# Substitutions in a minibinder against endonuclease YncB

The target was endonuclease YncB (thermonuclease family) from Hyphomicrobiales.

Target sequence: MRLPRLLLIIPLLFALPSGEMSAQAADTNWPICGRGKRITCIVDGDTFWMDRVKYRLQGVNAPEAGDGARCAKERNMADAATVRLQELMQRPGLTFQRRGNDRYGRVLVTVRTADGEDVAALMVKSGHGRTYYGGYHDPMEWCRY

Starting binder sequence: GDYFYPYNPNATAAEIMAFYRRMFEYMRRFGLTVEQSARYERRHAMPEERPYLEAVIAEFRRR

The two are predicted to dock like this:
């Protein structure tokens, strides 16, 4: 009976999980992921692991790496995007805001630099991704042009 | 490029099957083969959804 009353704190949960902000002042090494256990590493230009959790960067769609690439051009562009995200993630003073989970078990996240710039927007600005906030779009976009 | 969609922890088997059917139908309209679509979804599908994904792949291979 008391457990149902504690579950009625749902309004507090809505206030707590949404908009979680954390500052991590870290000179963290962000290696590119290998085939082994993944703890903290970059998968590609919009996907990374941090502390054993897989994240998907909201606001950008980067070329898909490896066997996920739909053509050689996409695969090659993915290598550059992966390195660019690695560079951005190694900056000190990043903040992370969870946006929910996606269907693939990834945590949707907004990442900001210490001066407030959106990492996804920086990826787009440097030509390493395109603006994307979820849903369908052309799966061959990186192969067509 | 990958996709993302909101997670529905209460999805029924029918809803999961419908999602993958809709996904493979969409990919086909953009000229992807079943194998190209399967490659991406196999990399990302959660373990509990994999039987439904494989059933849809088999369904589309017969078309």
């Amino acid at each position: 009976m008391r457990l149902p009353r504690l579950l009625l704190i749902i309004p507090l949960l809505f206030a707590l999980p949404s908009g979680e902000m954390s500052a991590q002042a870290a000179d963290t090494n962000w290696p590119i992921c290998g085939r082994g256990k993944r703890i903290t590493c970059i998968v590609d230009g919009d996907t990374f692991w941090m502390d054993r959790v897989k994240y998907r960067l909201q606001g950008v769609n980067a070329p898909e790496a490896g066997d996920g690439a739909r053509c050689a051009k996409e695969r090659n562009m993915a290598d550059a995007a992966t390195v660019r995200l690695q560079e951005l993630m190694q900056r000190p003073g990043l903040t992370f805001q969870r946006r929910g989970n996606d269907r693939y078990g990834r945590v949707l996240v907004t990442v900001r630099t210490a001066d407030g710039e959106d990492v996804a927007a920086l990826m787009v600005k440097s030509g390493h991704g395109r603006t994307y906030y979820g849903g369908y779009h052309d799966p061959m976009e990186w192969c067509r042009y | 490029g990958d996709y993302f969609y909101p997670y529905n922890p209460n999805a029924t088997a029918a809803e999961i099957m419908a999602f993958y059917r809709r996904m493979f139908e969409y990919m086909r309209r953009f000229g992807l083969t079943v194998e190209q679509s399967a490659r991406y979804e196999r990399r990302h599908a959660m373990p509990e959804e994999r039987p439904y994904l494989e059933a849809v792949i088999a369904e589309f291979r017969r078309r």

All structures and binding outcomes described here came from a structure prediction model, and none was measured.

Step 1. D2N+E49Y in the binder was predicted to be harmless but no improvement on the starting design. The binder's D2, in the N-terminal loop, gave up salt bridges to target R56 and R106, and its E49, in helix 3, gave up one to target R103. Neutral asparagine also removed a negative charge from beside target D46 and E64, which may have offset those losses.

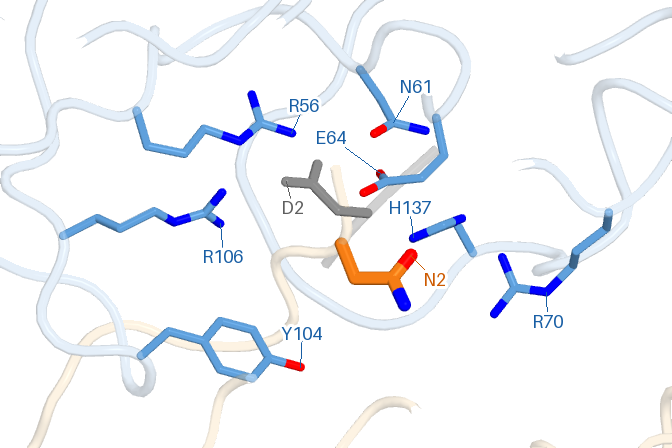
D2N, with the old side chain in gray, the new one in orange and target residues, including R56, E64 and R106, in blue. Here and below, any dashes link polar atoms that lie close in one sampled model; the text follows the consensus of the predictions, so the two can differ.

Step 2. F4W left the score about level and was not kept. In the binder's N-terminal loop, either ring lay against target R56, D102, L108 and Y132 to G134, with the same backbone hydrogen bonds. This pocket apparently had room for a larger aromatic group but offered it no new partners.

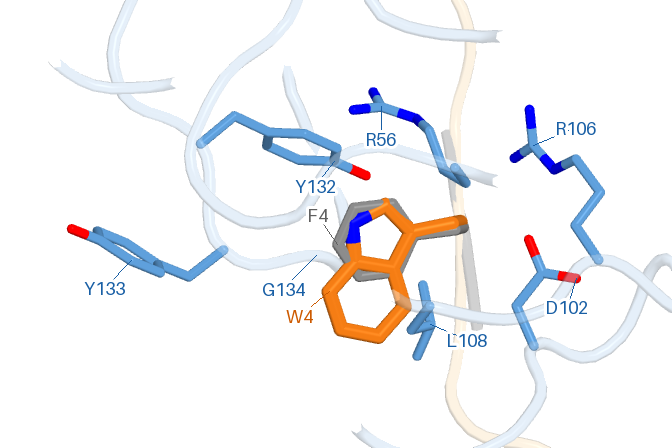
F4W among target R56, D102, L108 and Y132 to G134.

Step 3. A45K+M46Q was inferior to the starting design by the score. In the loop after helix 2, binder A45 had only grazed target Y104, while M46 had rested on target Y104 and G105. The variant could not be placed reliably on the target. A polar amide may have been a poor replacement for methionine against an aromatic ring, though the added lysine could also have mattered.

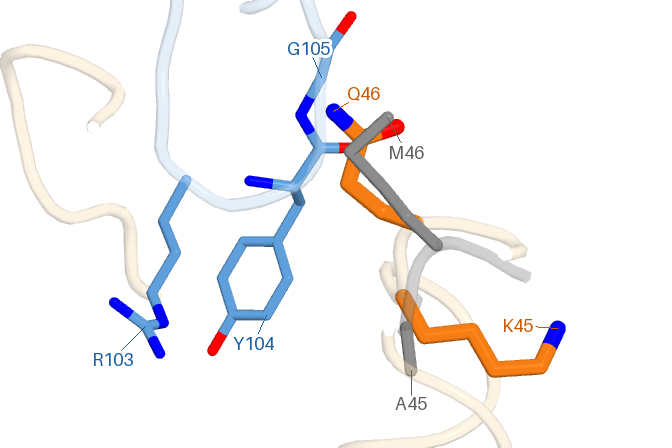
A45K+M46Q near target R103, Y104 and G105.

Step 4. D2Y was predicted to be harmless, with no gain to carry forward. Tyrosine traded the aspartate's salt bridges to target R56 and R106 for backbone hydrogen bonds, and leaned on target Y104. As in step 1, losing attraction and repulsion together may have left the balance unchanged.

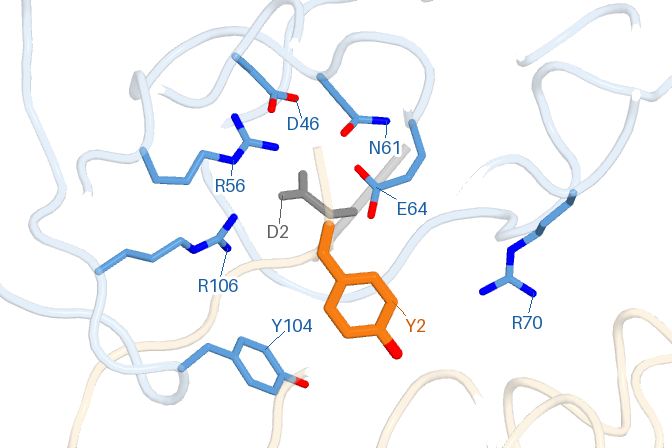
D2Y with target D46, R56, E64, Y104 and R106.

Step 5. The pair Y7M+M46Y was predicted to be harmful. The binder's loop residue Y7 had lain along target N101, D102 and R103, and its M46 had covered the adjoining Y104 and G105. Both substitutions thus altered contacts with one stretch of the target, but with no dependable model of the complex, their effects could not be separated.

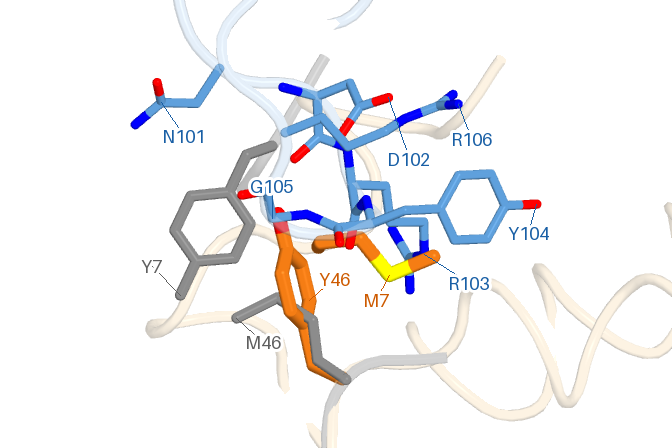
Y7M+M46Y laid onto the earlier design's pose, beside target N101 to R106.

Step 6. By the score, F4D+F30N+Y40D was inferior to the starting design. Three binder rings disappeared: F4 from the pocket by target L108, F30 of helix 1 from target D138 and P139, and Y40 of helix 2, which had made only glancing contacts. No reliable binding geometry emerged. Lost nonpolar packing was a plausible cause, although this step could not say at which position.

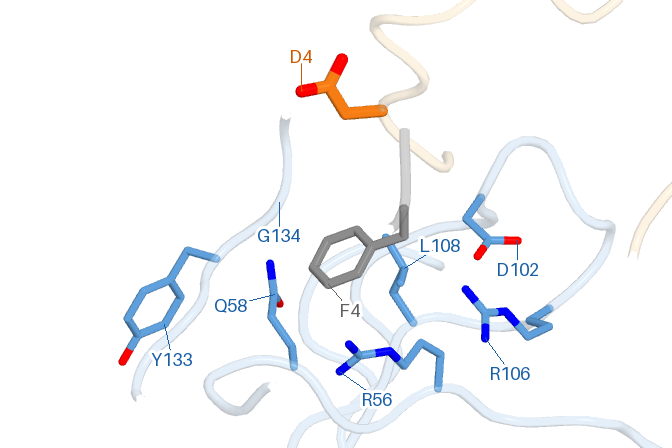
F4D laid onto the earlier design's pose, among target R56, D102, R106 and L108.

Step 7. A45E+M46V was predicted to be harmful, and the starting design remained the best design so far. The binder's placement was again uncertain. Short, branched valine may have failed to reach target Y104 and G105 as methionine had. Opposite charges at binder position 45 had now fared alike, which hinted at the shared loss of M46 without proving it.

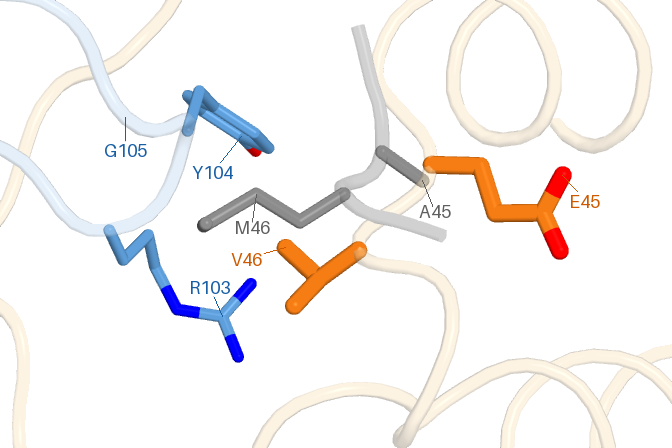
A45E+M46V near target R103, Y104 and G105.

Step 8. F4D+F24Y was superior by the score and became the best design so far. Binder D4 still touched target R56 and Y132, but lost the ring's other packing and sat near the like charge of target D102. Position 24, in the binder's helix 1, had no lasting target contact with either side chain. Elsewhere, binder D2 gained a salt bridge to target R70 and no longer lay close to target D46. That shift may have helped, but the contacts did not clearly explain the gain.

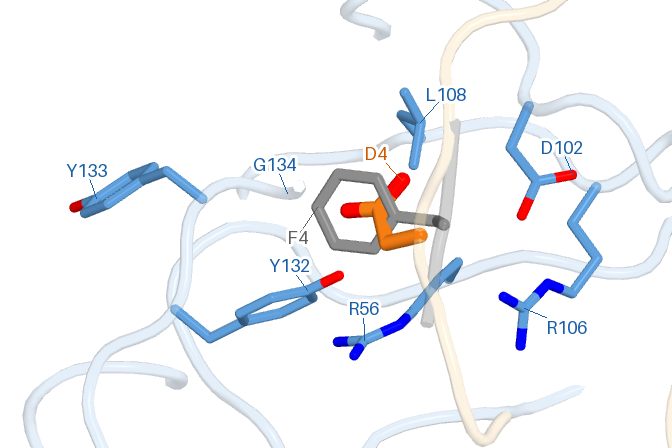
F4D with target R56, D102, R106 and Y132.

Step 9. D4S+F30M+M46I was inferior by the score to the best design so far. Binder S4 formed a hydrogen bond with target D102, M30 still met target D138 and P139, and I46 still met target Y104. These modest local changes gave no clear reason for the decline, though binder D2 lost the salt bridge to target R70 that it had gained in step 8.

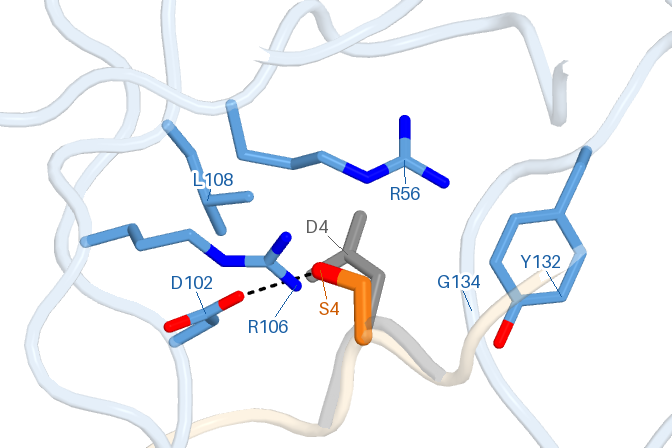
D4S with target R56, D102 and Y132.

Step 10. The reversion D4F was predicted to be harmless, but offered no advantage, so D4 stayed. Phenylalanine refilled the pocket lined by target L108 and Y132 to G134, while binder D2 lost its salt bridge to target R70. Since the two residues fared alike alongside binder Y24, the gain in step 8 could not be assigned to aspartate alone.

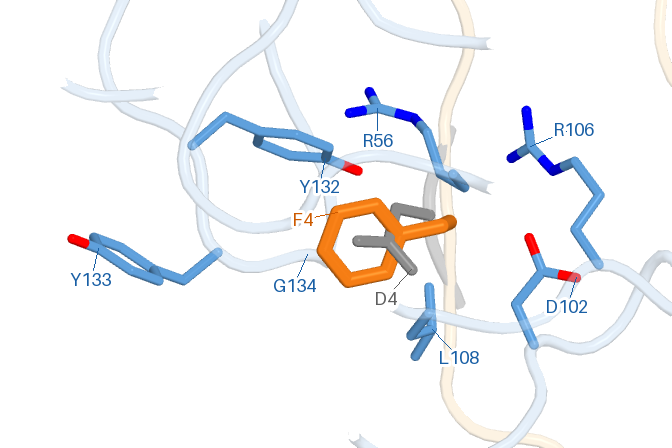
D4F among target R56, L108 and Y132 to G134.

Step 11. Y3K+F30Y+E41V was predicted to be very harmful. Binder Y3 had rested on target H137, F30 had covered target D138 and P139, and E41, in helix 2, had formed a hydrogen bond with target Y104. The variant had no trustworthy bound arrangement. Valine's side chain cannot make that bond, and lysine added positive charge to a loop near several target arginines, but any of the three substitutions could have contributed.

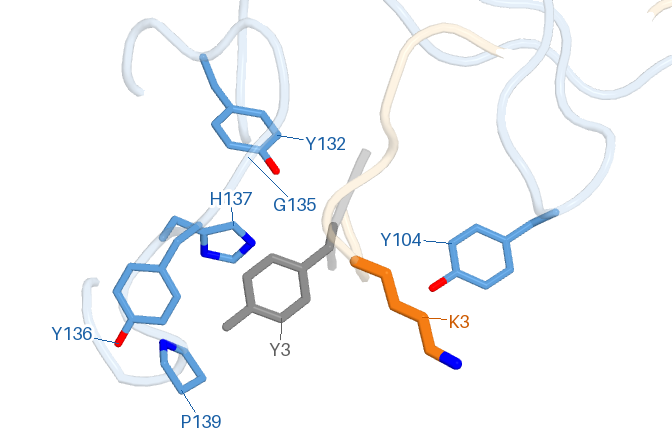
Y3K near target Y104, Y136, H137 and P139.

Step 12. F30N alone was far inferior by the score. With the binder's phenyl ring gone from target D138 and P139, the complex could no longer be modelled with confidence. Aromatic rings stack well on proline, and small, polar asparagine probably could not replace that contact. This single substitution also offered a likely explanation for step 6.

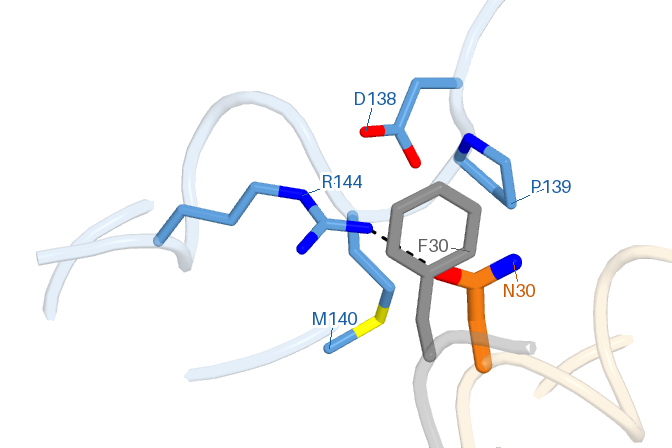
F30N beside target D138, P139, M140 and R144.

Step 13. The combination Y5V+R22Y+F30K was predicted to be harmful. The binder's loop residue Y5 had touched target R103, G135 and Y136, and its R22, in helix 1, had also met Y136. The new contacts could not be read reliably. Given step 12, losing F30 may have been enough, leaving the other two substitutions unjudged.

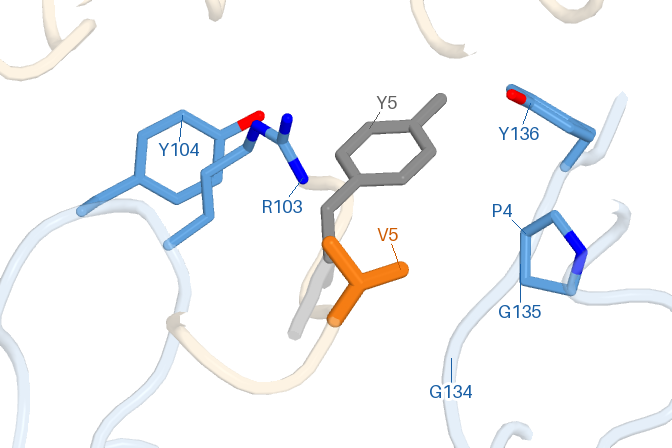
Y5V near target R103, Y104, G135 and Y136.

Step 14. F19D was predicted to be helpful and was carried forward with D4 and Y24. In helix 1, binder F19 had lain against target R103, whereas aspartate only brushed R103 and Y136. The binder's N-terminal loop also rearranged its contacts, with D4 gaining salt bridges to target R56 and R106. The benefit may have come from those, or from a negative charge near R103, although D19 formed no salt bridge in this model.

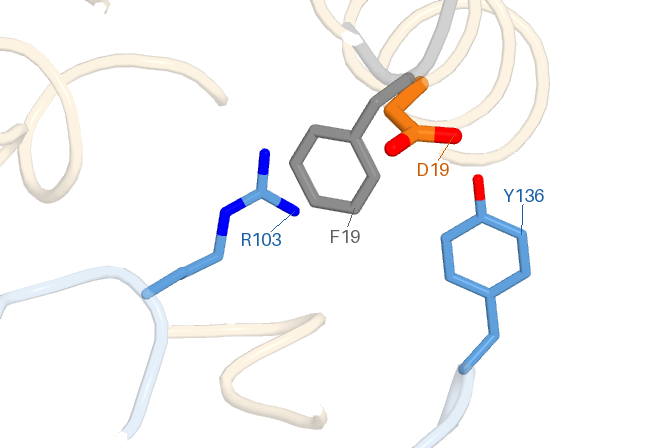
F19D beside target R103 and Y136.

Step 15. Against the best design so far, D2Y+M27Y+Y40D was far inferior by the score. Binder D2 had paired with target R70, M27 in helix 1 had touched target P139, and Y40 had by now engaged target Y104 and R106. The variant found no dependable position on the target. Disturbing three contact points at once may have been too much, and none could be singled out.

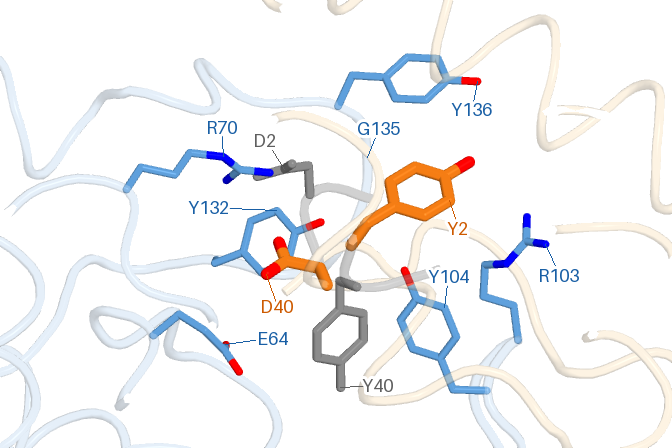
D2Y+Y40D with target E64, R70, Y104 and Y136.

Step 16. D2Y+D4F was predicted to be harmful. Binder Y2 settled against target Y136 and H137, and F4 against target Y104, G135 and Y136. The two aspartates had supplied salt bridges to target R70, R56 and R106, and the new aromatic packing apparently did not make up for them.

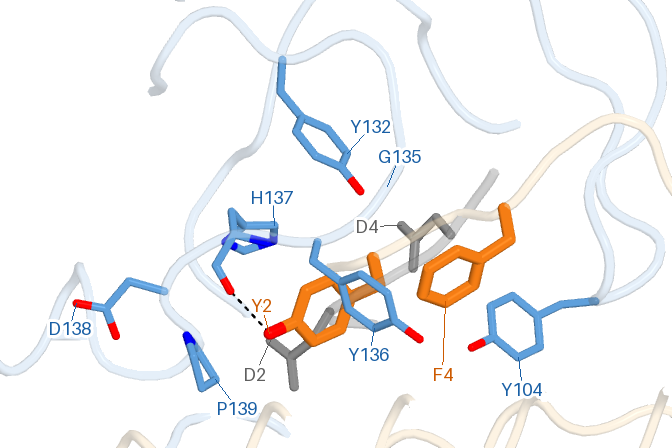
D2Y+D4F with target Y104, G135, Y136 and H137.

Step 17. D2W+D4F+Y24F was far superior by the score and became the best design so far. Binder W2 spread across target Y104, Y136 and H137 and formed a hydrogen bond with Y104. Binder F4 lay on target R103, G135 and Y136, while Y3 occupied the pocket by target R56 and L108 that F4 had originally filled. F24 made no stable target contact. This variant differed from that of step 16 only at positions 2 and 24, so the broad indole ring was the likelier cause, though an effect of F24 within the binder could not be excluded.

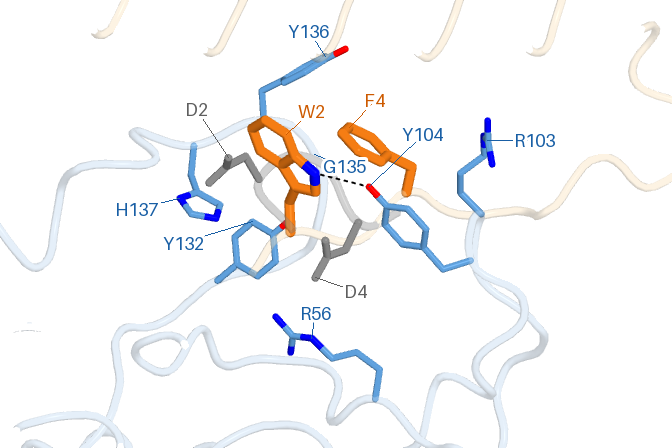
D2W+D4F with target R103, Y104, G135, Y136 and H137.

Step 18. F4S+Y20Q was predicted to be very harmful. Binder F4 and Y20, the latter in helix 1, had both pressed against target R103, and their polar replacements scarcely reached it. Binder W2 also lost its hydrogen bonds to target Y104 and H137. Aromatic faces suit arginine's flat guanidinium group, so one or both rings probably helped hold this arrangement together.

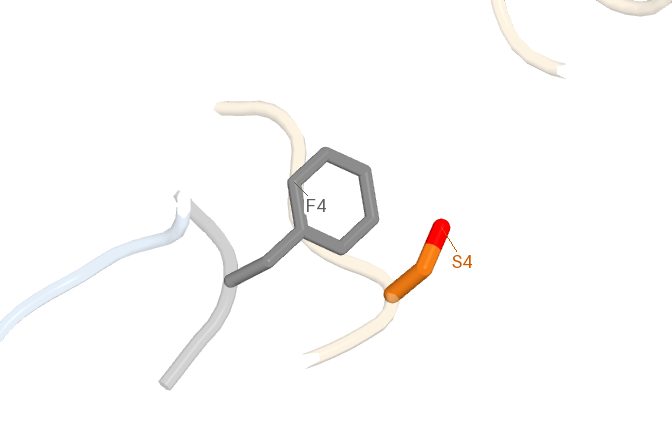
F4S, with the old binder laid onto the new pose and no target residue near enough to draw.

Step 19. The reversion D19F was far inferior by the score, so D19 stayed. In the best design so far, this aspartate formed a salt bridge with target R103. Phenylalanine could only lie against the arginine, and binder W2 lost its hold on target Y104. Together with step 14, this suggested that a complementary charge served position 19 better than a ring.

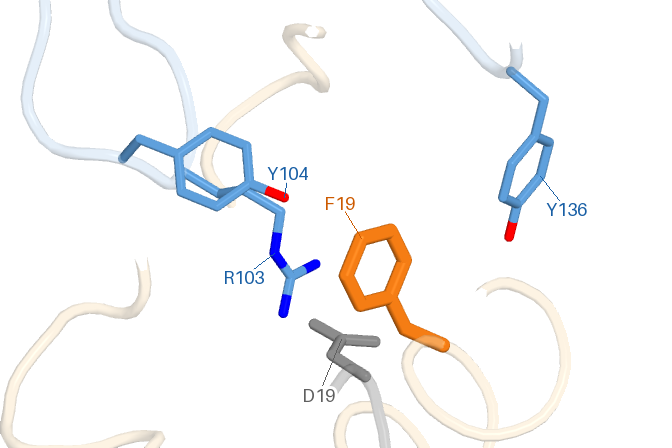
D19F beside target R103, Y104 and Y136.

The best design overall came from step 17. It differed from the start only by D2W+F19D, since positions 4 and 24 had returned to phenylalanine. It was far superior to the start by the score, and its interface was predicted with confidence.

Final binder sequence: GWYFYPYNPNATAAEIMADYRRMFEYMRRFGLTVEQSARYERRHAMPEERPYLEAVIAEFRRR

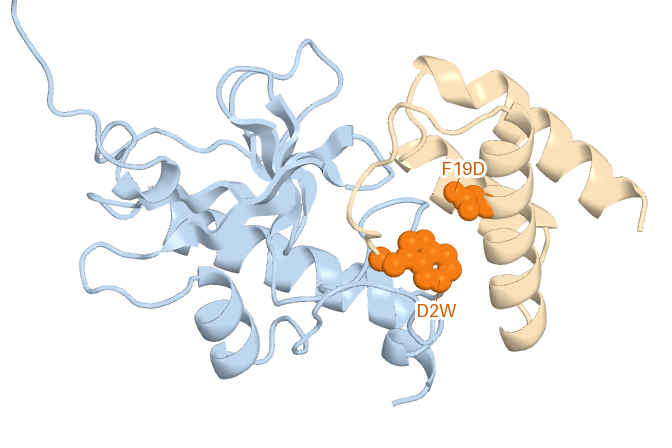
The final complex, with the target in pale blue, the binder in pale orange and the side chains from D2W+F19D as orange spheres.

Against this target, the predictions favored an aromatic N-terminal loop on the binder: W2 across target Y104, Y136 and H137, Y3 in the pocket by target R56 and L108, and F4 and Y7 against target R103. They also favored an acidic side chain at binder position 19, paired with that same arginine, and phenylalanine at position 30, over target D138 and P139. Binder E41 and M46 beside target Y104, and binder Y20 on target R103, appeared worth keeping, although they were only changed in combinations.

The clearest things to avoid were asparagine at binder position 30 and phenylalanine at 19, and every variant that replaced F30 or M46 was predicted to be inferior. Positions 2 and 4 tolerated several side chains, but their modelled partners shifted with the rest of the sequence, so the predictions favored judging that loop as a unit.